Substitutions in an antibody Fv designed against a BMC domain-containing protein

The target was a BMC domain-containing protein from Anaeroplasma, possibly a single domain of it: MEKIVLFSKESVDIDKIIDIELASDFGKYKRVIPAKWGVITILIYEEYYMRIESDLSVTIISDKRDSGTRVEVISAGGKKGMLAISAGAEKKAIMKVVDILKNEGFEVQED

The starting Fv, with the heavy and light chains each numbered sequentially: VH: QVQLQQPGAELVKPGASVKLSCKASGYISRYDLFHWVKQRPGHGLEWIGEIRPYNGRTNYNEKIQKKATLTADKSSSTAFMQLSSLTSEDSAVYYCARDHGGDYLDVWGAGTTVTVSS VL: DILLTQSPAILSVSPGERVSFSCRASQSVSASLHWYQQRTNGSPRLLIKYAMMLESGIPSRFSGSGSGTDFTLSINSVESEDIANYYCQQTFNLPYTFGSGTKLEIK

In silico complex, binder last:
């Protein structure tokens, strides 16, 4: 499981940006949870990776507030059995999303 | 504060095309989208589509036929909608509206009334 | 396409009364539902975003609730300036769709 956290000072909804740029065909889940302080959006994408013959899931959790937007990008899945490649695939899947967000002005944060 | 300026009216002939403009005054960020919404007399609101000027990406309501083409000029903060092969069913008010990336329309233009008549 | 059904088509109430507008979605839209007001000869105006969040500059007598398929817009004490058509809009799935609208009238 790989996780990267990003932040932007702009209060922005990232789900449309991610959805348009990622273009997954296998599965998508979206949940929007409004609160007094802002909006939490959860996006889950599943994509088949031929190299590991398995689906990987990428979970994106957006915490949007007036003060800014914090995004967690989490990847898990893949068959770990006899192939050590699944850890590299998880990192690569996360970095697709991370690169999209960095291009939109998000900065990676240390946890 | 963003304001959206639209021409008030367009009179066109059946079969012709018209290009509607929507000019934003004030700051337009890379996250902003322009939406277009149709309202026929005595009817509700119908979503036509959206465009993100930063990269030109569009989404259309596929059920409204390929009647509309959306473009944008980022340097002038202007969105355009071209309507082609006009019929009397295209007579309506056409609104543009700003989406600041949150998928809700927080600024609306005054609308352009398009009248298609011979 | 996600169909939004608003009922009733016309609400007629007295000044100062509480009124509620119903919007029902044909499938879950989570909280991606927004409410707009349109006065006669006017442009739509955003009231409520994401089912419950009041837009800046909108009077506090307006409120929203709901999630999934059933949504409600409420005015806790109707004023004459509230005479308008009210529309819900979902932005959960493309194409985005508007509800059929409810007209508010004052007796």
């Amino acid at each position: 499981m790989e996780k990267i956290v990003l932040f932007s000072k702009e209060s922005v909804d990232i789900d449309k940006i991610i959805d348009i740029e990622l273009a997954s065909d296998f599965g998508k889940y979206k949940r929007v949870i409004p609160a007094k302080w802002g909006v939490i959006t959860i996006l889950i994408y599943e994509e088949y990776y031929m190299r590991i013959e398995s689906d990987l899931s990428v979970t994106i959790i957006s915490d949007k507030r007036d003060s800014g937007t914090r995004v967690e990008v989490i990847s898990a899945g893949g068959k770990k059995g006899m192939l050590a490649i699944s850890a590299g695939a998880e990192k690569k899947a996360i970095m697709k999303v991370v690169d999209i967000l960095k291009n939109e002005g998000f900065e990676v944060q240390e946890d | 504060q963003v304001q959206l300026q639209q021409p008030g009216a367009e009179l066109v002939k059946p079969g012709a095309s018209v290009k509607l403009s929507c000019k934003a005054s004030g700051y337009i960020s890379r996250y902003d989208l322009f939406h277009w919404v149709k309202q026929r007399p005595g009817h509700g609101l119908e979503w036509i589509g959206e465009i993100r000027p930063y990269n030109g990406r569009t989404n259309y309501n596929e059920k409204i036929q390929k009647k509309a083409t959306l473009t944008a000029d980022k340097s002038s903060s202007t969105a355009f909608m071209q309507l082609s092969s006009l019929t009397s069913e295209d007579s309506a008010v056409y609104y543009c509206a700003r989406d600041h990336g949150g998928d809700y329309l927080d600024v609306w233009g005054a609308g352009t009334t398009v009248t298609v008549s011979s | 396409d996600i169909l939004l059904t608003q009922s009733p088509a016309i609400l007629s109430v007295s000044p100062g009364e509480r009124v509620s507008f119903s919007c029902r979605a044909s499938q879950s839209v989570s909280a991606s539902l927004h409410w707009y007001q349109q006065r006669t000869n006017g442009s739509p105006r955003l009231l409520i975003k994401y089912a419950m969040m009041l837009e800046s500059g909108i009077p506090s007598r307006f409120s929203g609730s709901g999630s999934g398929t059933d949504f409600t817009l409420s005015i806790n004490s109707v004023e004459s300036e509230d005479i308008a058509n009210y529309y819900c809009q979902q932005t959960f799935n493309l194409p985005y769709t508007f509800g059929s609208g409810t007209k508010l009238e004052i007796k």

The structures and binding outcomes described here were all predicted by computation rather than measured.

The first mutant had lysine in place of heavy Tyr31, in CDR-H1. In the starting design, which served as the initial reference, this tyrosine packed against target Glu10, Val12, Ile17 and Glu104 and hydrogen-bonded to the Glu104 backbone. The mutant ranked far worse and could not be placed reliably on the target. Lysine might seem to suit the nearby glutamates, but its flexible chain probably could not replace a broad ring against the valine and isoleucine.

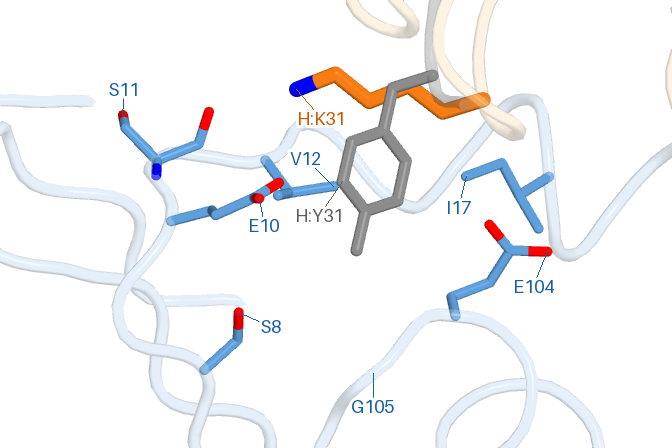
Lysine (orange, new) in place of heavy Tyr31 (gray, old), with target residues in blue, including Glu10, Val12, Ile17 and Glu104. Each close-up shows one of several predicted models, with close polar atoms joined by dashes; only those that persist from model to model count as bonds in the text.

Threonine was then tried in place of heavy Tyr31, exchanging the ring that lay against target Val12 and Ile17 for a short, branched side chain. The predicted effect was negative, though less severe than with lysine, and the binding position was again uncertain. Threonine retained a hydroxyl group but presumably lacked the reach to fill the site.

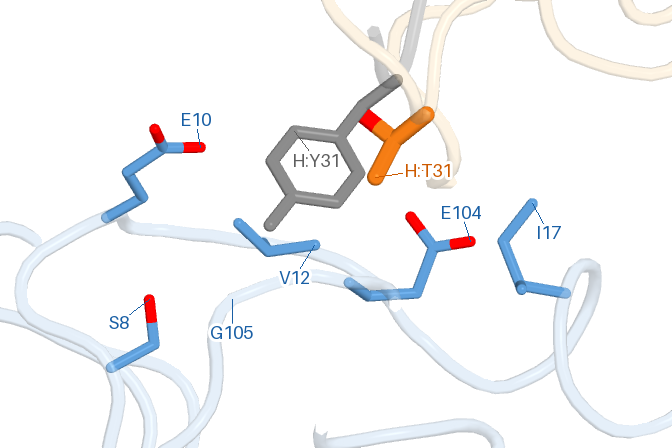
Threonine in place of heavy Tyr31, near target Glu10, Val12, Ile17 and Glu104.

Another mutant carried lysine in place of heavy Glu50, a CDR-H2 residue that packed against target Lys16 and formed a salt bridge with it. This substitution was predicted to destabilize the complex greatly, and no dependable arrangement of the partners emerged. Reversing the charge likely turned an attraction to Lys16 into a repulsion.

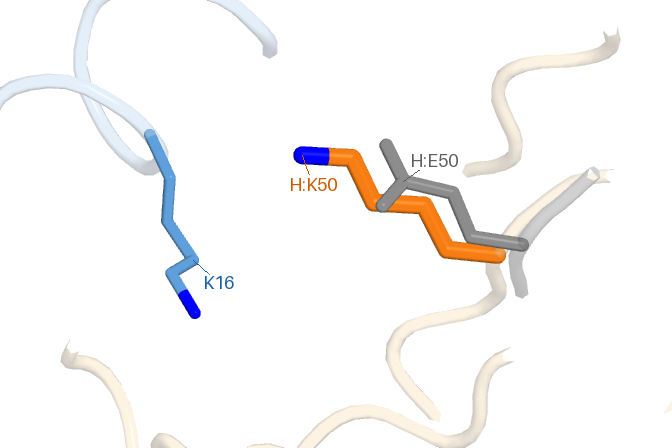
Lysine in place of heavy Glu50, beside target Lys16.

In CDR-L3, glutamate was put in place of light Phe92, whose ring rested against Lys30 on a target strand. The mutant ranked far worse, with its contacts left unresolved. A lysine offers a long hydrocarbon stem as well as a charged tip, and the result suggested that covering the stem mattered more here than supplying an opposite charge.

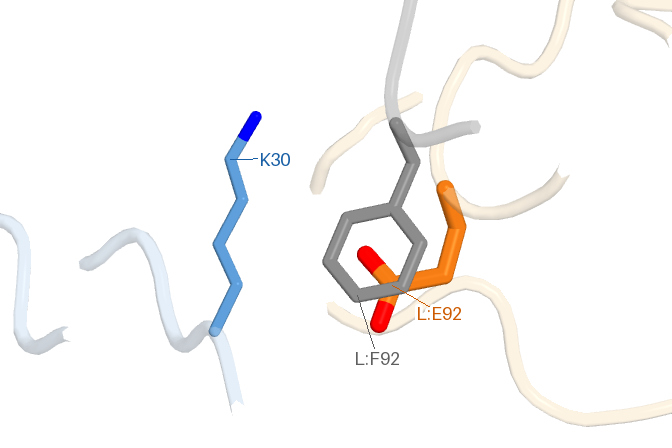
Glutamate in place of light Phe92, beside target Lys30.

Aspartate was tested in place of heavy Tyr31, the residue that packed between target Glu10, Val12, Ile17 and Glu104. The predicted effect was strongly negative, and the model did not settle on a binding position. Aspartate probably both gave up the packing and brought a negative charge close to the glutamates. With positive, neutral and negative replacements all ranking worse, loss of the ring was the simplest common explanation.

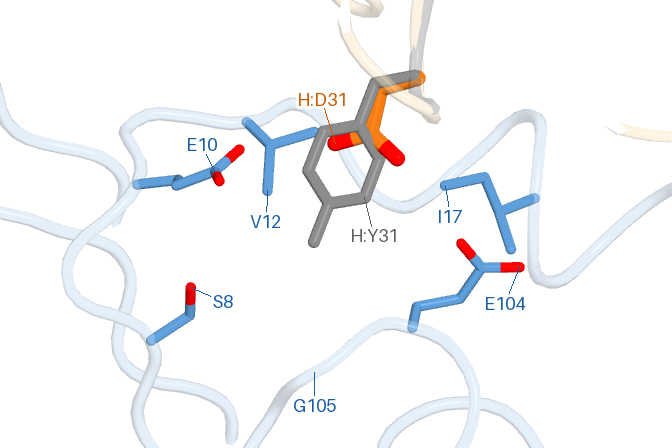
Aspartate in place of heavy Tyr31, overlaid on the reference pose near target Glu10, Val12, Ile17 and Glu104.

The next mutant had serine in place of light Met53, in CDR-L2, where the methionine lay across target Pro34, Gly38 and Val39. It was predicted to be very harmful, and the resulting complex was too uncertain to interpret in detail. A small polar side chain would likely have left this nonpolar patch uncovered.

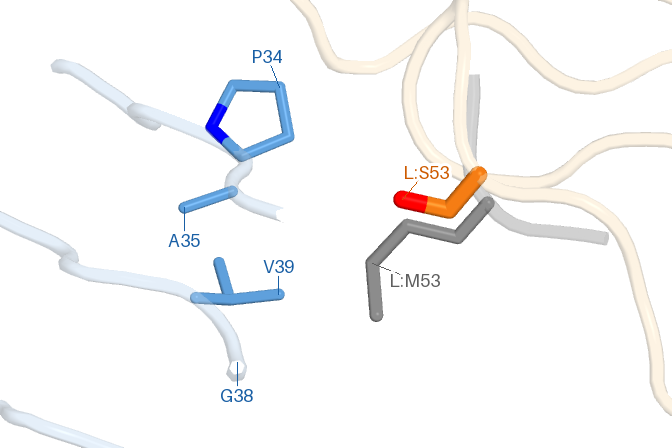
Serine in place of light Met53, near target Pro34, Gly38 and Val39.

Glutamine was introduced in place of heavy His35, a CDR-H1 residue that only grazed target Lys16. This mutant ranked better and became the reference, so heavy Gln35 was carried forward. The glutamine also made only marginal contact with Lys16, and the contacts did not explain the gain.

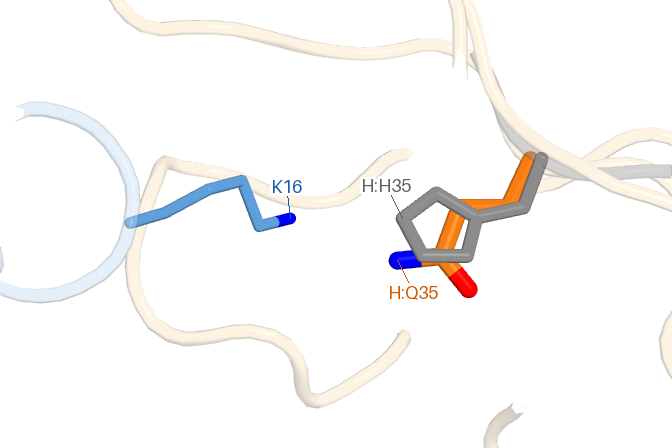
Glutamine in place of heavy His35, near target Lys16.

A double mutant combined lysine in place of heavy Arg30 with histidine in place of light Tyr50. The arginine hydrogen-bonded to the backbone of target Asn103 and packed against Glu104, while the tyrosine hydrogen-bonded to Asp13 and packed against Val32, Pro34 and Val39. Together the substitutions were predicted to destabilize the complex severely, and no trustworthy structure was obtained. Lysine has fewer hydrogen-bond donors than arginine, and histidine is shorter and more polar than tyrosine, so either could have been responsible.

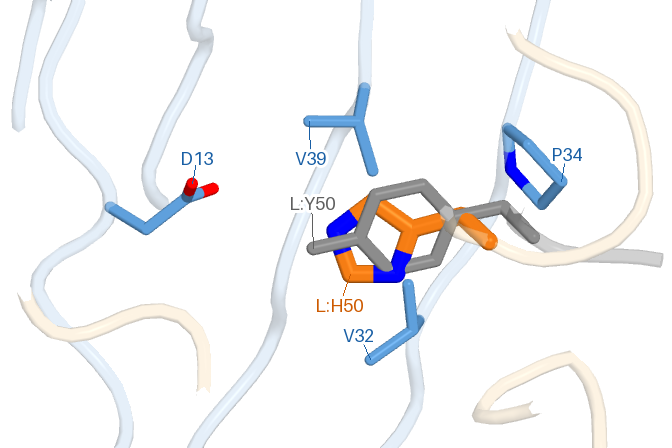
Histidine in place of light Tyr50, with target Asp13, Val32, Pro34 and Val39.

Phenylalanine in place of heavy Ser29 was paired with tyrosine in place of heavy Arg52. The serine had no consistent contact with the target, whereas the arginine, in CDR-H2, formed a salt bridge with Glu104 on a target helix. The pair ranked far worse, and its position on the target was doubtful. Loss of the salt bridge was a plausible cause, although the bulky phenylalanine might also have disturbed CDR-H1.

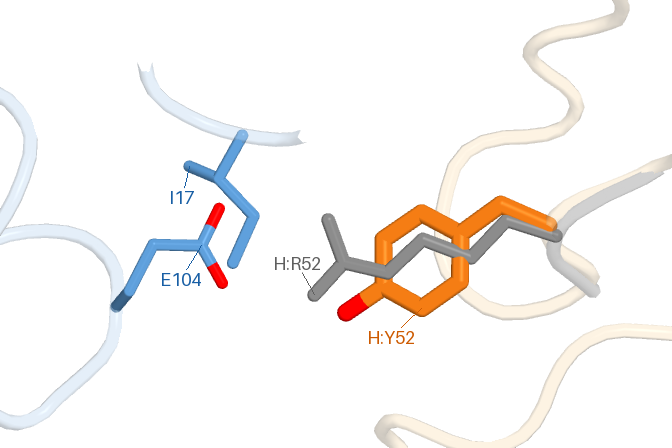
Tyrosine in place of heavy Arg52, overlaid on the reference pose near target Ile17 and Glu104.

Another mutant had lysine in place of heavy Leu33 and leucine in place of light Phe92. Leu33 packed against target Lys16, and Phe92 packed against target Lys30 while hydrogen-bonding to it through its own backbone. The predicted effect was strongly negative, with no well-defined binding mode. The new lysine may have repelled Lys16, and leucine may have covered Lys30 less well than the ring, but the two effects could not be separated.

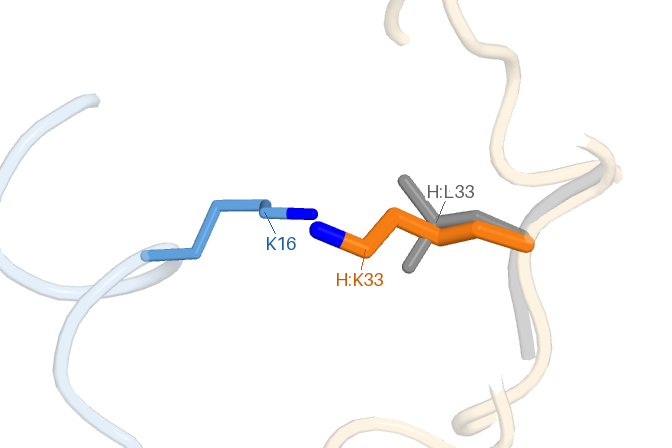
Lysine in place of heavy Leu33, overlaid on the reference pose beside target Lys16.

In CDR-L1, tryptophan was tried in place of light Ala31, which sat against Val32 and Pro34 on a target strand. This was predicted to be very harmful, and the Fv could no longer be positioned with any certainty. Since a methyl group already reached the target, there was probably no room for an indole ring.

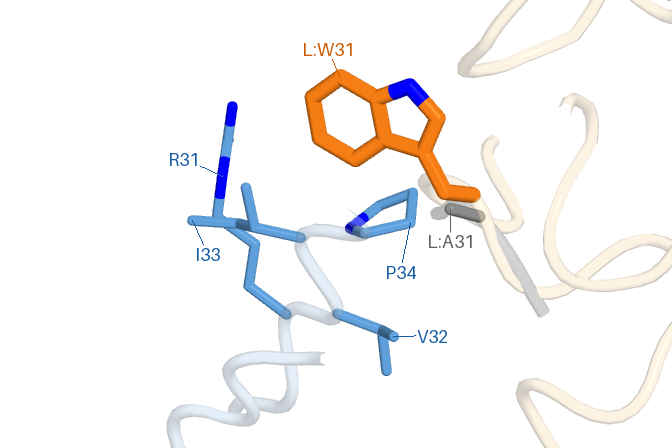
Tryptophan in place of light Ala31, along target Arg31, Val32, Ile33 and Pro34.

Glycine in place of light Ser30 was combined with arginine in place of light Met53. The serine hydrogen-bonded to the backbone of target Val32, and the methionine packed against Pro34 and Val39. The mutant ranked far worse and yielded no reliable contacts. Glycine removed the serine hydroxyl and could have loosened the loop, while arginine brought a charge to a nonpolar patch. Either change, or both, might account for the result.

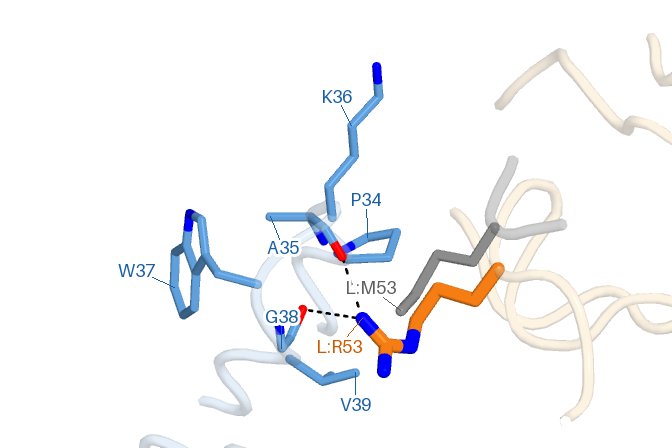
Arginine in place of light Met53, near target Pro34, Lys36, Trp37 and Val39.

Phenylalanine was put in place of heavy Leu33, the CDR-H1 residue that packed against target Lys16. The substitution was predicted to stabilize the complex, and the new reference carried heavy Phe33 along with Gln35. The ring kept the Lys16 contact and also reached target Ile17 and Ile20. A larger, uncharged side chain apparently made fuller use of the nonpolar surface around the lysine.

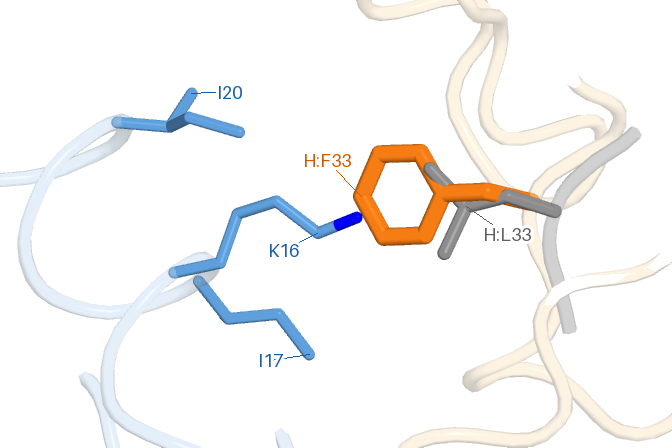
Phenylalanine in place of heavy Leu33, with target Lys16, Ile17 and Ile20.

A light-chain double mutant had leucine in place of Met53, which touched target Pro34 and Val39, and aspartate in place of Phe92, which touched target Lys30. It ranked far worse. Leucine kept the contact with Pro34 but not Val39, and aspartate made no lasting contact with the target. Elsewhere, heavy Asn55 gained a hydrogen bond to target Glu21 and heavy Arg57 packed against Ile20, evidently without making up the difference. The lost packing agreed with the earlier results at both light-chain positions, although neither substitution could be blamed alone.

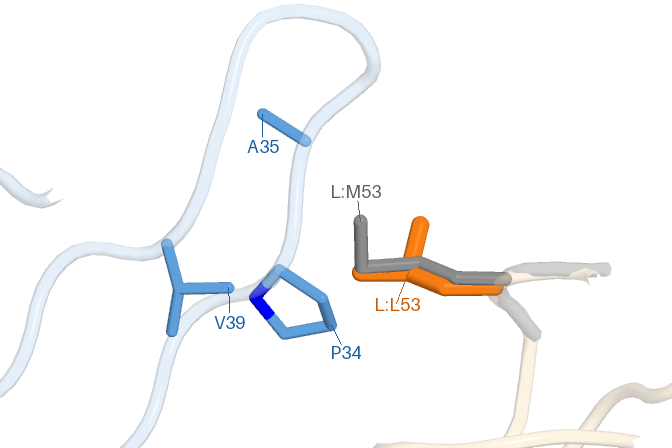
Leucine in place of light Met53, near target Pro34, Ala35 and Val39.

Histidine in place of heavy Asp103 was paired with isoleucine in place of light Met52. The aspartate, in CDR-H3, packed against target Lys16 and formed a salt bridge with it, but also lay close to the like-charged Asp15. The methionine packed against target Pro34. The predicted effect was positive, and both substitutions were kept. Histidine packed against target Asp13, Asp15 and Lys16 and hydrogen-bonded to Asp15, while isoleucine retained the Pro34 contact. Heavy Arg57 gained a hydrogen bond to the Lys16 backbone, and light Met53 touched Gly38 again. Some heavy-chain packing was lost, namely Phe33 on Ile20, Glu50 on Lys16 and Arg52 on Ile17. Relief of the repulsion with Asp15 may have outweighed the lost salt bridge, since heavy Glu50 and Asp99 still paired with Lys16, but the histidine was never tested apart from the isoleucine.

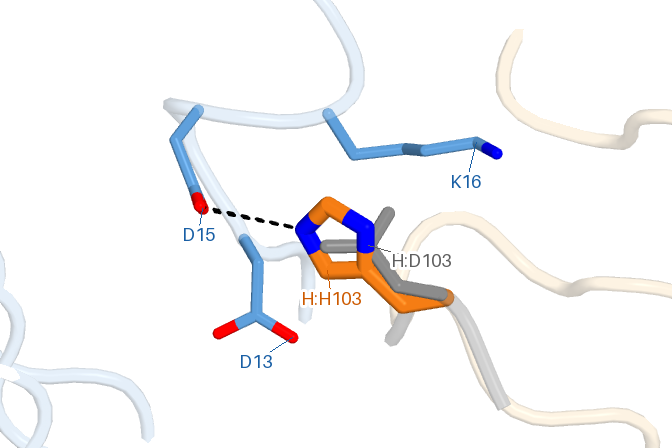
Histidine in place of heavy Asp103, with target Asp13, Asp15 and Lys16.

That mutant was the best design overall, carrying heavy Phe33, Gln35 and His103 and light Ile52. It ranked far better than the starting design, and its interface was predicted with confidence.

Its sequence was: VH: QVQLQQPGAELVKPGASVKLSCKASGYISRYDFFQWVKQRPGHGLEWIGEIRPYNGRTNYNEKIQKKATLTADKSSSTAFMQLSSLTSEDSAVYYCARDHGGHYLDVWGAGTTVTVSS VL: DILLTQSPAILSVSPGERVSFSCRASQSVSASLHWYQQRTNGSPRLLIKYAIMLESGIPSRFSGSGSGTDFTLSINSVESEDIANYYCQQTFNLPYTFGSGTKLEIK

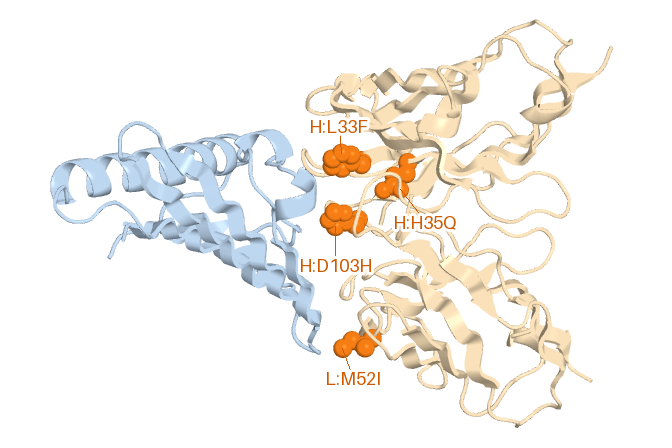
The whole final complex, with the target in pale blue, the Fv in pale orange and the side chains that differ from the start as orange spheres.

Overall, the predictions favored surrounding target Lys16 with acidic partners at heavy 50 and 99, an aromatic ring at heavy 33 and a hydrogen bond from light Tyr96. Glutamine was preferred to histidine at heavy 35, for unclear reasons, and the best design had histidine rather than an acid at heavy 103, next to target Asp15. Heavy 31 called for tyrosine against target Val12 and Ile17, with heavy Arg30 and Arg52 engaging the neighboring Asn103 and Glu104, although the arginines were changed only in double mutants.

On the light chain, the predictions favored close packing against the target strands, with phenylalanine at 92 on Lys30, a small residue at 31 against Val32 and Pro34, and methionine at 53 across Pro34, Gly38 and Val39. Light Ser30 and Tyr50 supplied hydrogen bonds to target Val32 and Asp13. The changes to avoid were positive charge facing Lys16, bulk at light 31, and small or charged replacements for the large packing residues, even where an opposite charge on the target lay nearby.